The site on this bacteriocin immunity protein from Bacillota is mostly helical and largely polar. A binder has to accommodate opposite charges lying close together, several amides and a few hydrophobic side chains, while making up for the water it displaces.

Target: MNQDKKLALIEKVNGLLGDLNKTVETNNEVKTLIQTAYNSINKPEKTTQKYNEISDAIREMNGTFQEVALQKEYQFSPEQNDIINKLRTLSREPMSQKGIGTINGVVW

Starting antibody Fv: VH: QVQLVQSGAEVKKPGASVKVSCKASGYTFTDYDIHWVRQAPGQGLEWMGYIDPSKGTTKYNEKFKGKATMTSDTSASTAYMELSSLRSDDTAVYYCARDKTRFPGVLAYWGQGTTVTVSS VL: DIVMTQSPSTLSASVGDRVTITCKASQSISKWLAWYQQKPGKAPKLLISDATSLESGVPSRFSGSGSGTEFTLTISSLQPDDFATYFCQQANSTPLTFGQGTKLEIK

Predicted complex (target, then binder):
């Protein structure tokens, strides 16, 4: 993937994190998790480094969101869930571009 | 080259209204919030609220609810703020500003300011 | 609302001095702090975001530090162009709030 495509993905992810952050008015653990994911992605200076942080940052955030929802400590709205699902899909784009990983023709 | 160009200075009587414009260029207007910030003479900066042009939704500082109305025209890439029932203590410079990134809160780009003077 | 308190309100200094401006938040804002410079008749100019990140085109003599509730802006060697008013601003939550400002004057 070239630098233009990496930058475009970073900007789209940052936009969705920003949208999600706006839906959480209270300074609570959900807002903190969003801010942490944003920081993990954007703390590195170089585009490639930011790009490489996306998958882990979003997975950690969404994993903790699932725990919070299961424990009924926060109820995610339909708008919030839509944004979360878009982030999950985008966080897997680098992995989906790996093509078929093969060992003697066996798909991974 | 992000630019925010505001409408010119206004002199108003108490009880009148004023509508300040903020024309944006150099970026996709609907991708970022437009914030409004007030500065009374010799005083600090006060955040008034923002508008999200993509949704037309607003967030107001409670202090300015009922005083300020924020709108936008996406076809003109322009944000507006209307101040109603003007009083002499509404005399201030009013700035529009855009966030640095799509994650909101840090105001990197500012209009030149619009001076509104309310005098009897 | 998160109250931002700057000190000092006015600072007199000479070219070449090292100066420090402090900003205290009434509750934790993590690293969500910005510093602005404003000259008379001009809009504020963003200097530092995220407490420590210097904006493009801002001279390296400016630096920011802190997290949580206490933050500093440091100018390591004052230049004539640095005499202005400085504001901190928290970006943690709405309403966004500014410190009252610090006027940096030539001695």
């Amino acid at each position: 993937m070239n630098q233009d495509k990496k930058l475009a993905l970073i900007e789209k992810v940052n936009g969705l994190l920003g949208d999600l952050n706006k839906t959480v008015e209270t300074n609570n653990e959900v807002k903190t998790l969003i801010q942490t994911a944003y920081n993990s992605i954007n703390k590195p200076e170089k585009t490639t480094q930011k790009y490489n942080e996306i998958s882990d940052a979003i997975r950690e955030m969404n994993g903790t969101f699932q725990e919070v929802a299961l424990q009924k400590e926060y109820q995610f709205s339909p708008e919030q869930n839509d944004i979360i699902n878009k982030l999950r899909t985008l966080s897997r784009e680098p992995m989906s571009q790996k093509g078929i990983g093969t060992i003697n023709g066996v798909v991974w | 080259q992000v630019q925010l160009v505001q409408s010119g200075a206004e002199v108003k009587k108490p009880g009148a209204s004023v509508k300040v414009s903020c024309k944006a260029s150099g970026y996709t207007f609907t991708d970022y919030d437009i914030h409004w910030v007030r500065q009374a003479p010799g005083q600090g900066l006060e955040w008034m609220g923002y508008i999200d042009p993509s949704k037309g939704t607003t967030k107001y500082n409670e202090k300015f609810k009922g005083k300020a109305t924020m709108t936008s025209d996406t076809s003109a890439s322009t944000a507006y703020m209307e101040l109603s029932s003007l009083r002499s203590d509404d005399t201030a410079v009013y700035y529009c500003a855009r966030d640095k990134t799509r994650f909101p809160g840090v105001l990197a780009y500012w209009g030149q300011g619009t001076t509104v003077t309310v005098s009897s | 609302d998160i109250v931002m308190t700057q000190s000092p309100s006015t600072l007199s200094a000479s070219v070449g001095d090292r100066v420090t401006i402090t900003c205290k938040a009434s509750q934790s804002i993590s690293k969500w702090l910005a510093w602005y410079q404003q000259k008379p008749g001009k809009a504020p100019k963003l200097l530092i975001s995220d407490a420590t990140s210097l904006e493009s085109g801002v001279p390296s003599r400016f630096s920011g530090s802190g997290s949580g509730t206490e933050f500093t802006l440091t100018i390591s060697s004052l230049q004539p162009d640095d005499f202005a008013t400085y504001f901190c601003q928290q970006a943690n939550s709405t309403p966004l709030t500014f410190g009252q400002g610090t006027k940096l004057e030539i001695k």

Binder residues carry the prefix H: (heavy chain) or L: (light chain), and target residues have none. Numbering is sequential along each chain. All structures and outcomes here are computed predictions, with no experimental check.

Each mutant is made from and compared with the reference, the best design so far. Initially this is the starting Fv, in which CDR-H1 and CDR-H2 surround K22, CDR-H3 lies against the surface around G18 and Y38, and the light chain reaches E25, Q35 and Y38.

## H:Y50R

In this binder, H:Y50R is predicted to reduce binding. The CDR-H2 tyrosine rests against K22, whereas the arginine mutant cannot be placed reliably on the target. A positive charge beside that lysine is probably a poor substitute for an aromatic face.

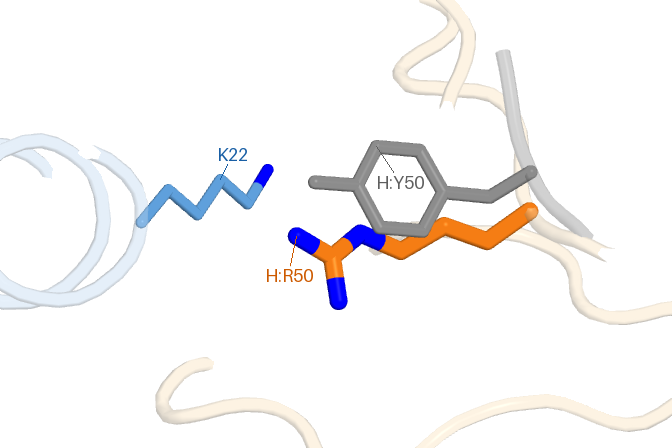
H:Y50R beside K22, with the old side chain gray, the new one orange and the target blue. These views use one predicted model apiece and draw its polar contacts as dashes; the description keeps to bonds found in a majority of the models.

## H:T101I

Following H:T101I, the target is expected to be bound far worse than by the reference. The CDR-H3 threonine hydrogen-bonds to Y38, and with isoleucine no dependable complex emerges. Either the missing hydroxyl or the added bulk could be responsible.

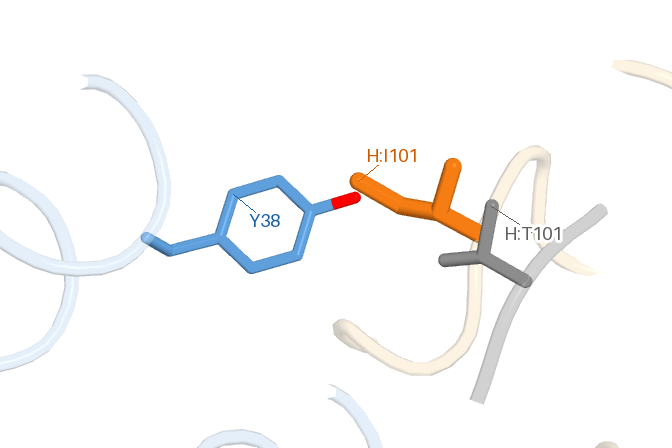
H:T101I next to target residue Y38.

## H:T101M

This mutant carries H:T101M and is predicted to fall far short of the reference. Methionine also lacks the hydroxyl that meets Y38, and the binding mode again becomes uncertain. Since a flexible chain fails as a branched one does, the position may need something small or polar.

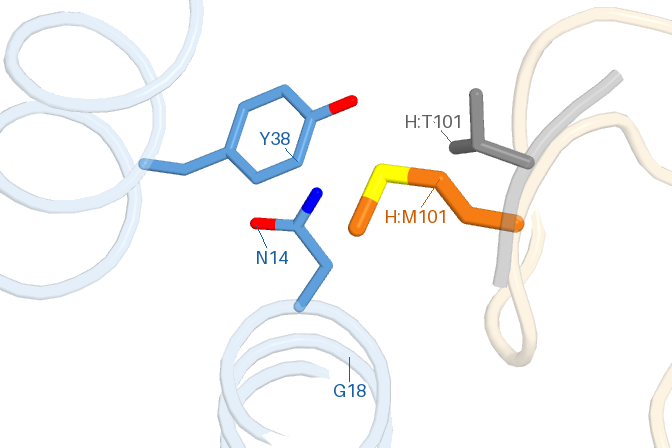
H:T101M laid onto the reference pose, with N14, G18 and Y38.

## H:R102N and H:F103G

Together, H:R102N and H:F103G sharply reduce predicted binding. In the reference, H:R102 touches G15 and H:F103 covers L17, G18, N21, I34 and Y38. The mutant has no well-defined placement. Removing the ring plausibly leaves that patch uncovered, but the two edits cannot be separated.

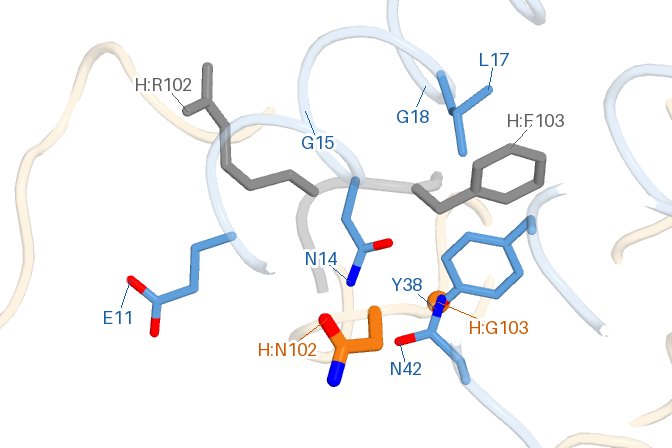
H:R102N and H:F103G laid onto the reference pose, with target residues including G15, L17 and Y38.

## H:D33W and L:W32Q

With H:D33W and L:W32Q, modelled binding is far worse than the reference's. H:D33 in CDR-H1 forms a salt bridge with K22, and L:W32 in CDR-L1 lies against Q35 and Y38. Losing the charge, the ring or both could explain why no reliable complex remains.

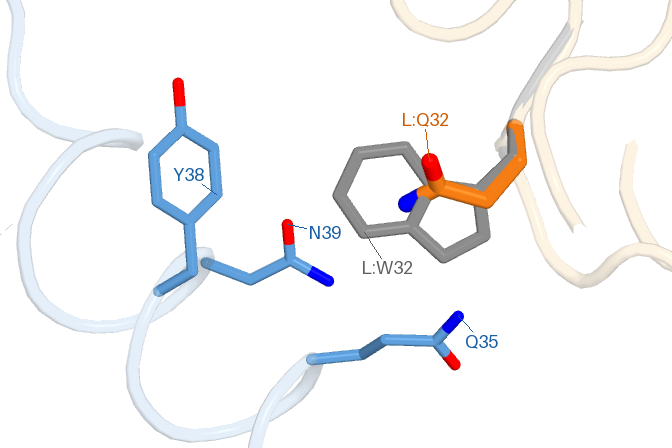
L:W32Q laid onto the reference pose, with Q35, Y38 and N39.

## L:W32F and L:N92A

The mutant carrying L:W32F and L:N92A is predicted to outperform the reference. The smaller ring keeps Q35 and Y38 and adds N39. In CDR-L3, alanine gives up the asparagine amide but still hydrogen-bonds to Q35 through its backbone. Elsewhere, H:K55 gains a salt bridge with D19, and H:R102 gains packing and a backbone hydrogen bond with E11. Smaller side chains may let the Fv seat better, though neither edit can be credited alone. Both are carried forward.

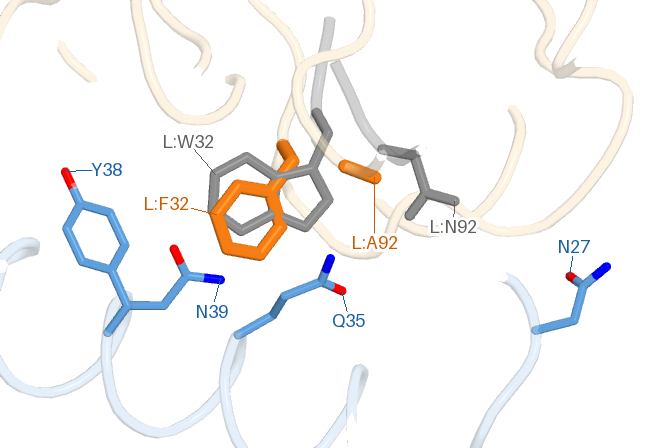
L:W32F and L:N92A with N27, Q35, Y38 and N39.

## H:F103L

In this binder, H:F103L boosts predicted binding. Phenylalanine contacts L17, G18, N21 and Y38, while leucine contacts L17, I34, Q35 and Y38 in a shifted pose. Its branched aliphatic chain may fit this partly hydrophobic patch better.

H:R102 trades its earlier E11 contacts for a salt bridge, although H:D31 brings a like charge near E11. H:T101 now packs against Y38 without a hydrogen bond, suggesting that bond is dispensable. This mutant becomes the reference.

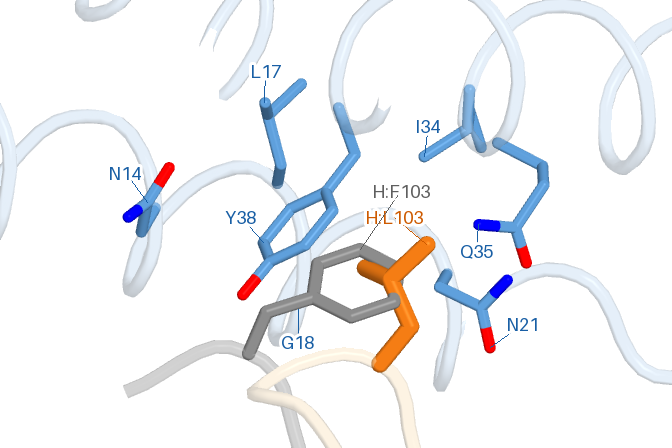
H:F103L among N14, L17, G18, N21, I34, Q35 and Y38.

## H:R102S

Following H:R102S, the target is expected to be bound far more weakly. Arginine pairs with E11, lies along N14 and Y38, and makes a backbone hydrogen bond to Y38. Serine is probably too short to cover that surface, and the mutant's placement is uncertain.

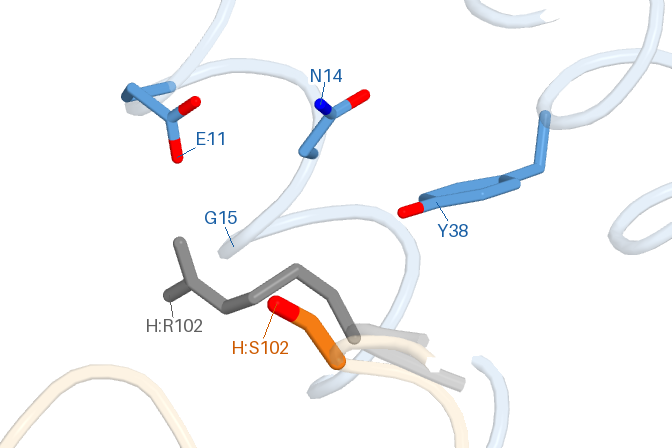
H:R102S laid onto the reference pose, with E11, N14, G15 and Y38.

## H:R102P

This mutant carries H:R102P and greatly underperforms the reference in computed binding. Proline still touches N14 and Y38 but loses the E11 salt bridge and the backbone hydrogen bond. Its ring removes the backbone NH and may constrain the loop. New H:L103 contacts with G18 and N21 do not compensate.

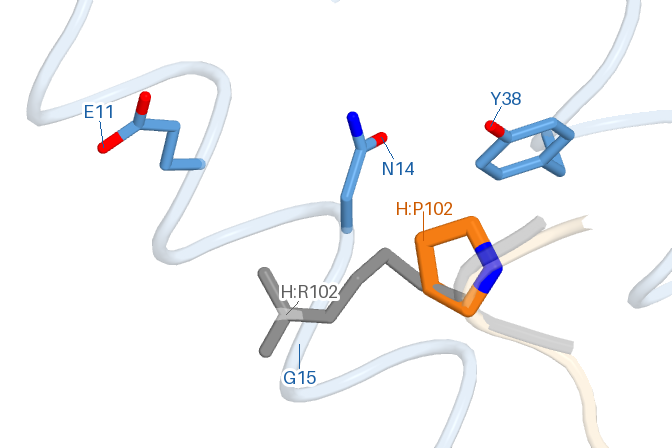
H:R102P with E11, N14, G15 and Y38.

## L:F32N

In this binder, L:F32N leaves predicted binding about the same. The ring, which now rests on K31, gives way to an amide that hydrogen-bonds to Q35. Meanwhile H:L103 loses L17 and H:P104 loses N21. The polar gain may balance the lost packing, and the reference keeps phenylalanine.

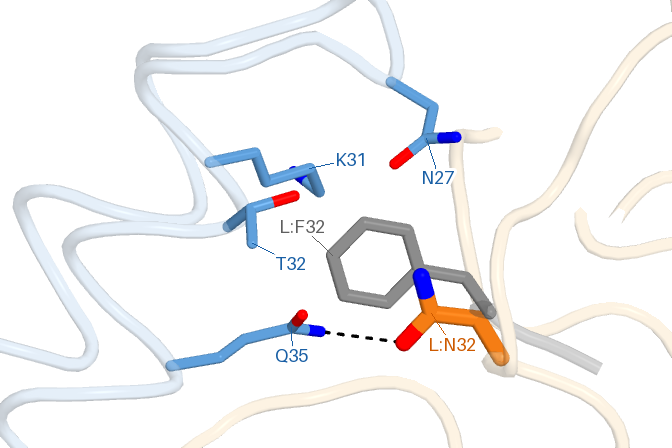
L:F32N with N27, K31, T32 and Q35.

## L:P95T

Following L:P95T, the target is predicted to be bound better than by the reference. Neither residue at this CDR-L3 position makes lasting contact with the target. However, hydrogen bonds appear from L:S28 to N28 and from L:D50 to Q35, and L:T94 settles against K22. The effect seems indirect, perhaps because replacing proline frees the backbone. The edit is carried forward.

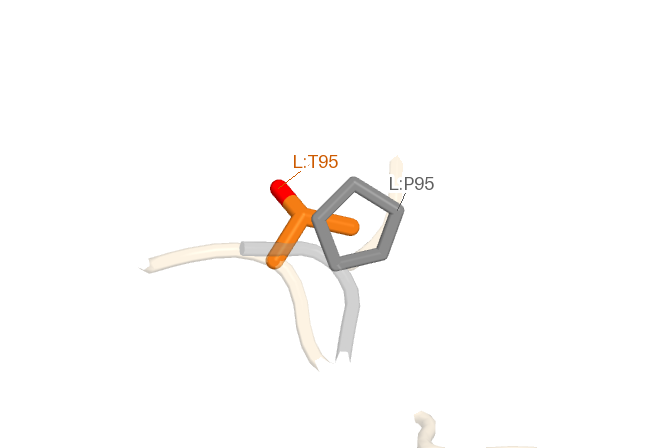
L:P95T, with no target residue near enough to draw.

## L:F32E

The mutant carrying L:F32E falls far below the reference in modelled binding. Phenylalanine lies against K31 and T32, whereas glutamate only grazes Q35, and both L:S28 and L:S30 lose hold of N28. Since neutral asparagine is tolerated in the preceding reference, the charge or longer chain is a likelier cause than the missing ring.

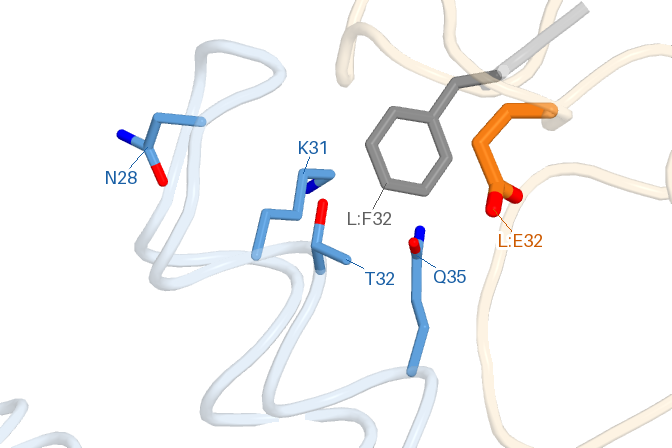
L:F32E with N28, K31, T32 and Q35.

## H:D52E and L:D50S

Together, H:D52E and L:D50S do not appreciably alter predicted binding. The longer CDR-H2 acid keeps the K22 salt bridge and adds packing there, while staying near the like charge of D19. Serine in CDR-L2 loses the hydrogen bond to Q35, and H:L103 gains I34. The edits may each be neutral or may cancel, and neither is kept.

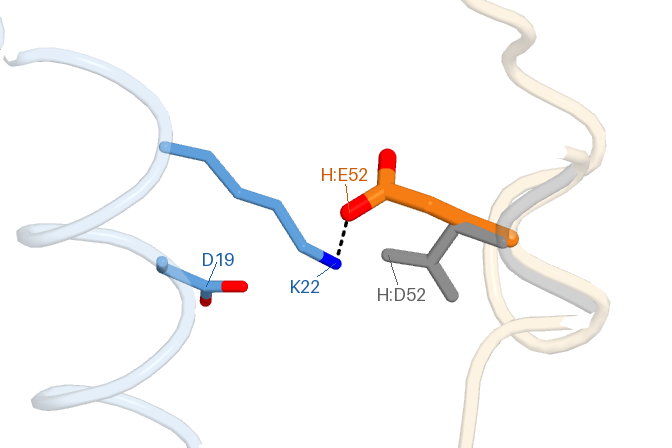
H:D52E with D19 and K22.

## H:R102Y

With H:R102Y, the target is expected to be bound far worse. Tyrosine preserves packing against N14 and Y38 but loses the backbone hydrogen bond to Y38. A hydrogen bond from L:S28 to N28 also goes, while one from L:T94 to E25 appears. Covering the same residues is apparently not enough.

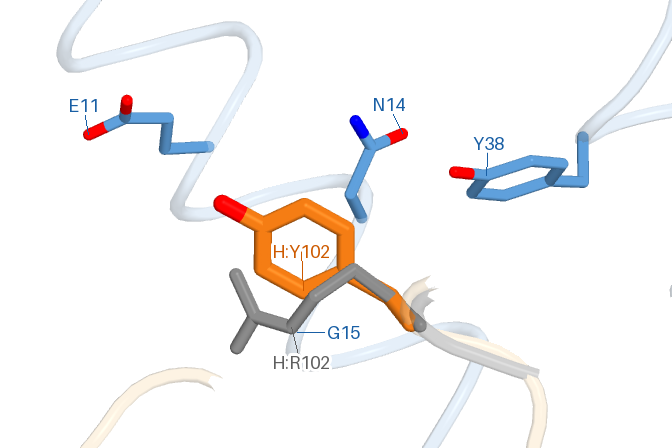
H:R102Y with E11, N14, G15 and Y38.

## L:S28N

This mutant carries L:S28N and roughly matches the reference in predicted binding. Serine and asparagine both hydrogen-bond from CDR-L1 to the target's N28, including through the backbone, so either small polar residue seems to serve. Serine stays.

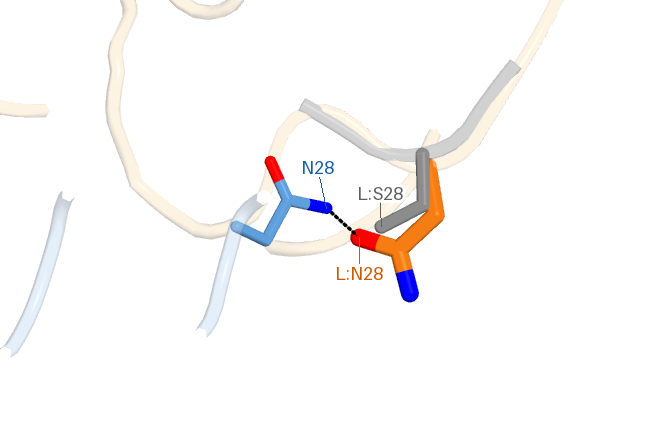
L:S28N beside the target's N28.

## H:R102K

In this binder, H:R102K greatly reduces computed binding. Arginine's packing against N14 and Y38 and its backbone hydrogen bond give way to an ill-defined complex. Lysine keeps the charge, and this reference has no E11 salt bridge to lose. Arginine's reach or flat guanidinium group may therefore be what holds the loop in place.

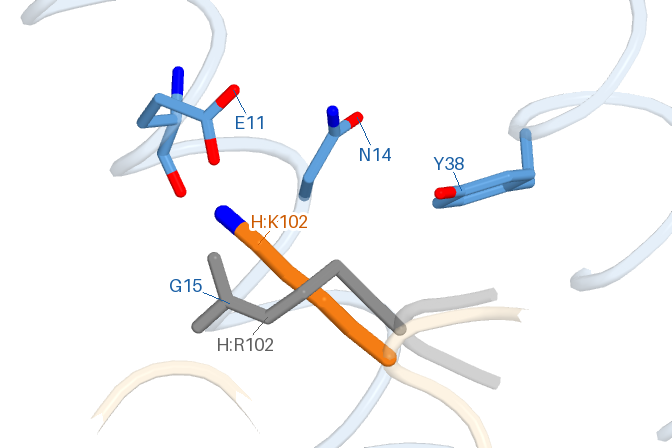
H:R102K laid onto the reference pose, with E11, N14, G15 and Y38.

## H:K55Y and H:L103V

Following H:K55Y and H:L103V, predicted binding is far worse than the reference's. Tyrosine cannot replace the CDR-H2 salt bridge with D19, and valine may be too short to span L17, Q35 and Y38 as leucine does. No trustworthy pose results, and either edit could be the cause.

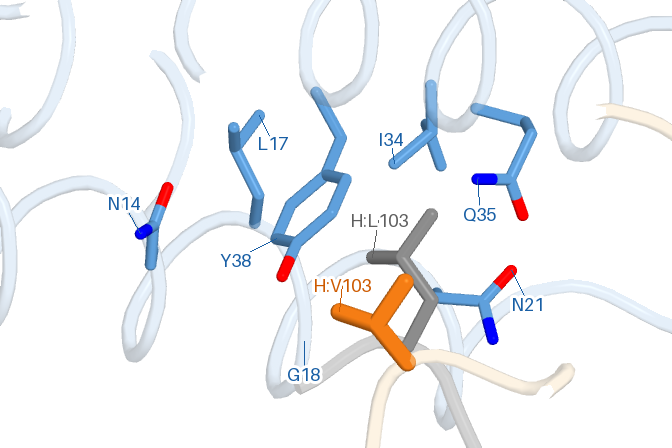
H:L103V among target residues including L17, I34, Q35 and Y38.

## L:S30N

The mutant carrying L:S30N is predicted to underperform the reference by a wide margin. The CDR-L1 serine sits against N28, while asparagine only brushes T32, and L:S28 loses a hydrogen bond to N28. The larger side chain may not fit there. New contacts from H:K59 to E25 and from L:F32 to Q35 do not make up the loss.

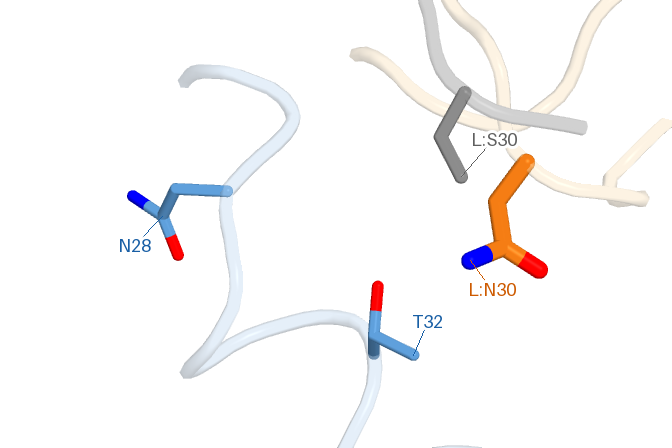
L:S30N with N28 and T32.

## The resulting design

The best design overall carries H:F103L, L:W32F, L:N92A and L:P95T, and is predicted to bind far better than the start, with a confidently modelled interface.

Final Fv: VH: QVQLVQSGAEVKKPGASVKVSCKASGYTFTDYDIHWVRQAPGQGLEWMGYIDPSKGTTKYNEKFKGKATMTSDTSASTAYMELSSLRSDDTAVYYCARDKTRLPGVLAYWGQGTTVTVSS VL: DIVMTQSPSTLSASVGDRVTITCKASQSISKFLAWYQQKPGKAPKLLISDATSLESGVPSRFSGSGSGTEFTLTISSLQPDDFATYFCQQAASTTLTFGQGTKLEIK

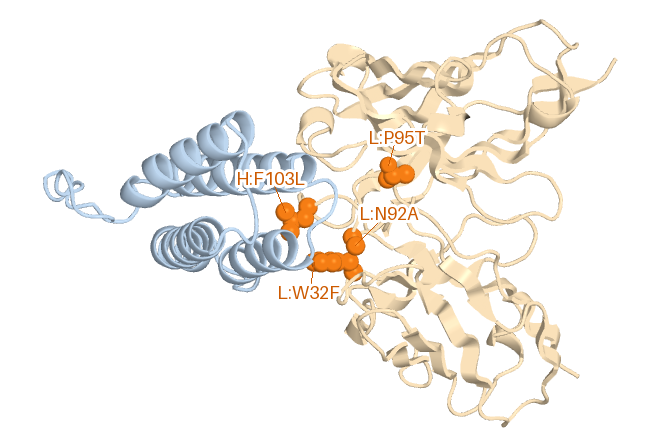
The whole final complex, with the target pale blue, the binder pale orange and side chains that differ from the start as orange spheres.

## What this target wants

In CDR-H3, the predictions favor threonine at H:101 against Y38, arginine at H:102 along N14 and Y38, and leucine over phenylalanine at H:103 against L17, Q35 and Y38. Around K22, the favored design keeps acids at H:33 and H:52, tyrosine at H:50 and proline at H:104, while H:K55 pairs with D19. Of this second group, only H:50 is tested alone.

In the light chain, the predictions favor serine or asparagine at L:28 and serine at L:30, both facing N28, and an uncharged residue such as phenylalanine or asparagine at L:32. Alanine at L:92 is supported only alongside L:W32F. Threonine is preferred to proline at L:95, next to where L:T94 meets K22 and E25.

The predictions argue against arginine at H:50, larger hydrophobic residues at H:101, replacing H:R102 even with lysine, asparagine at L:30 and glutamate at L:32.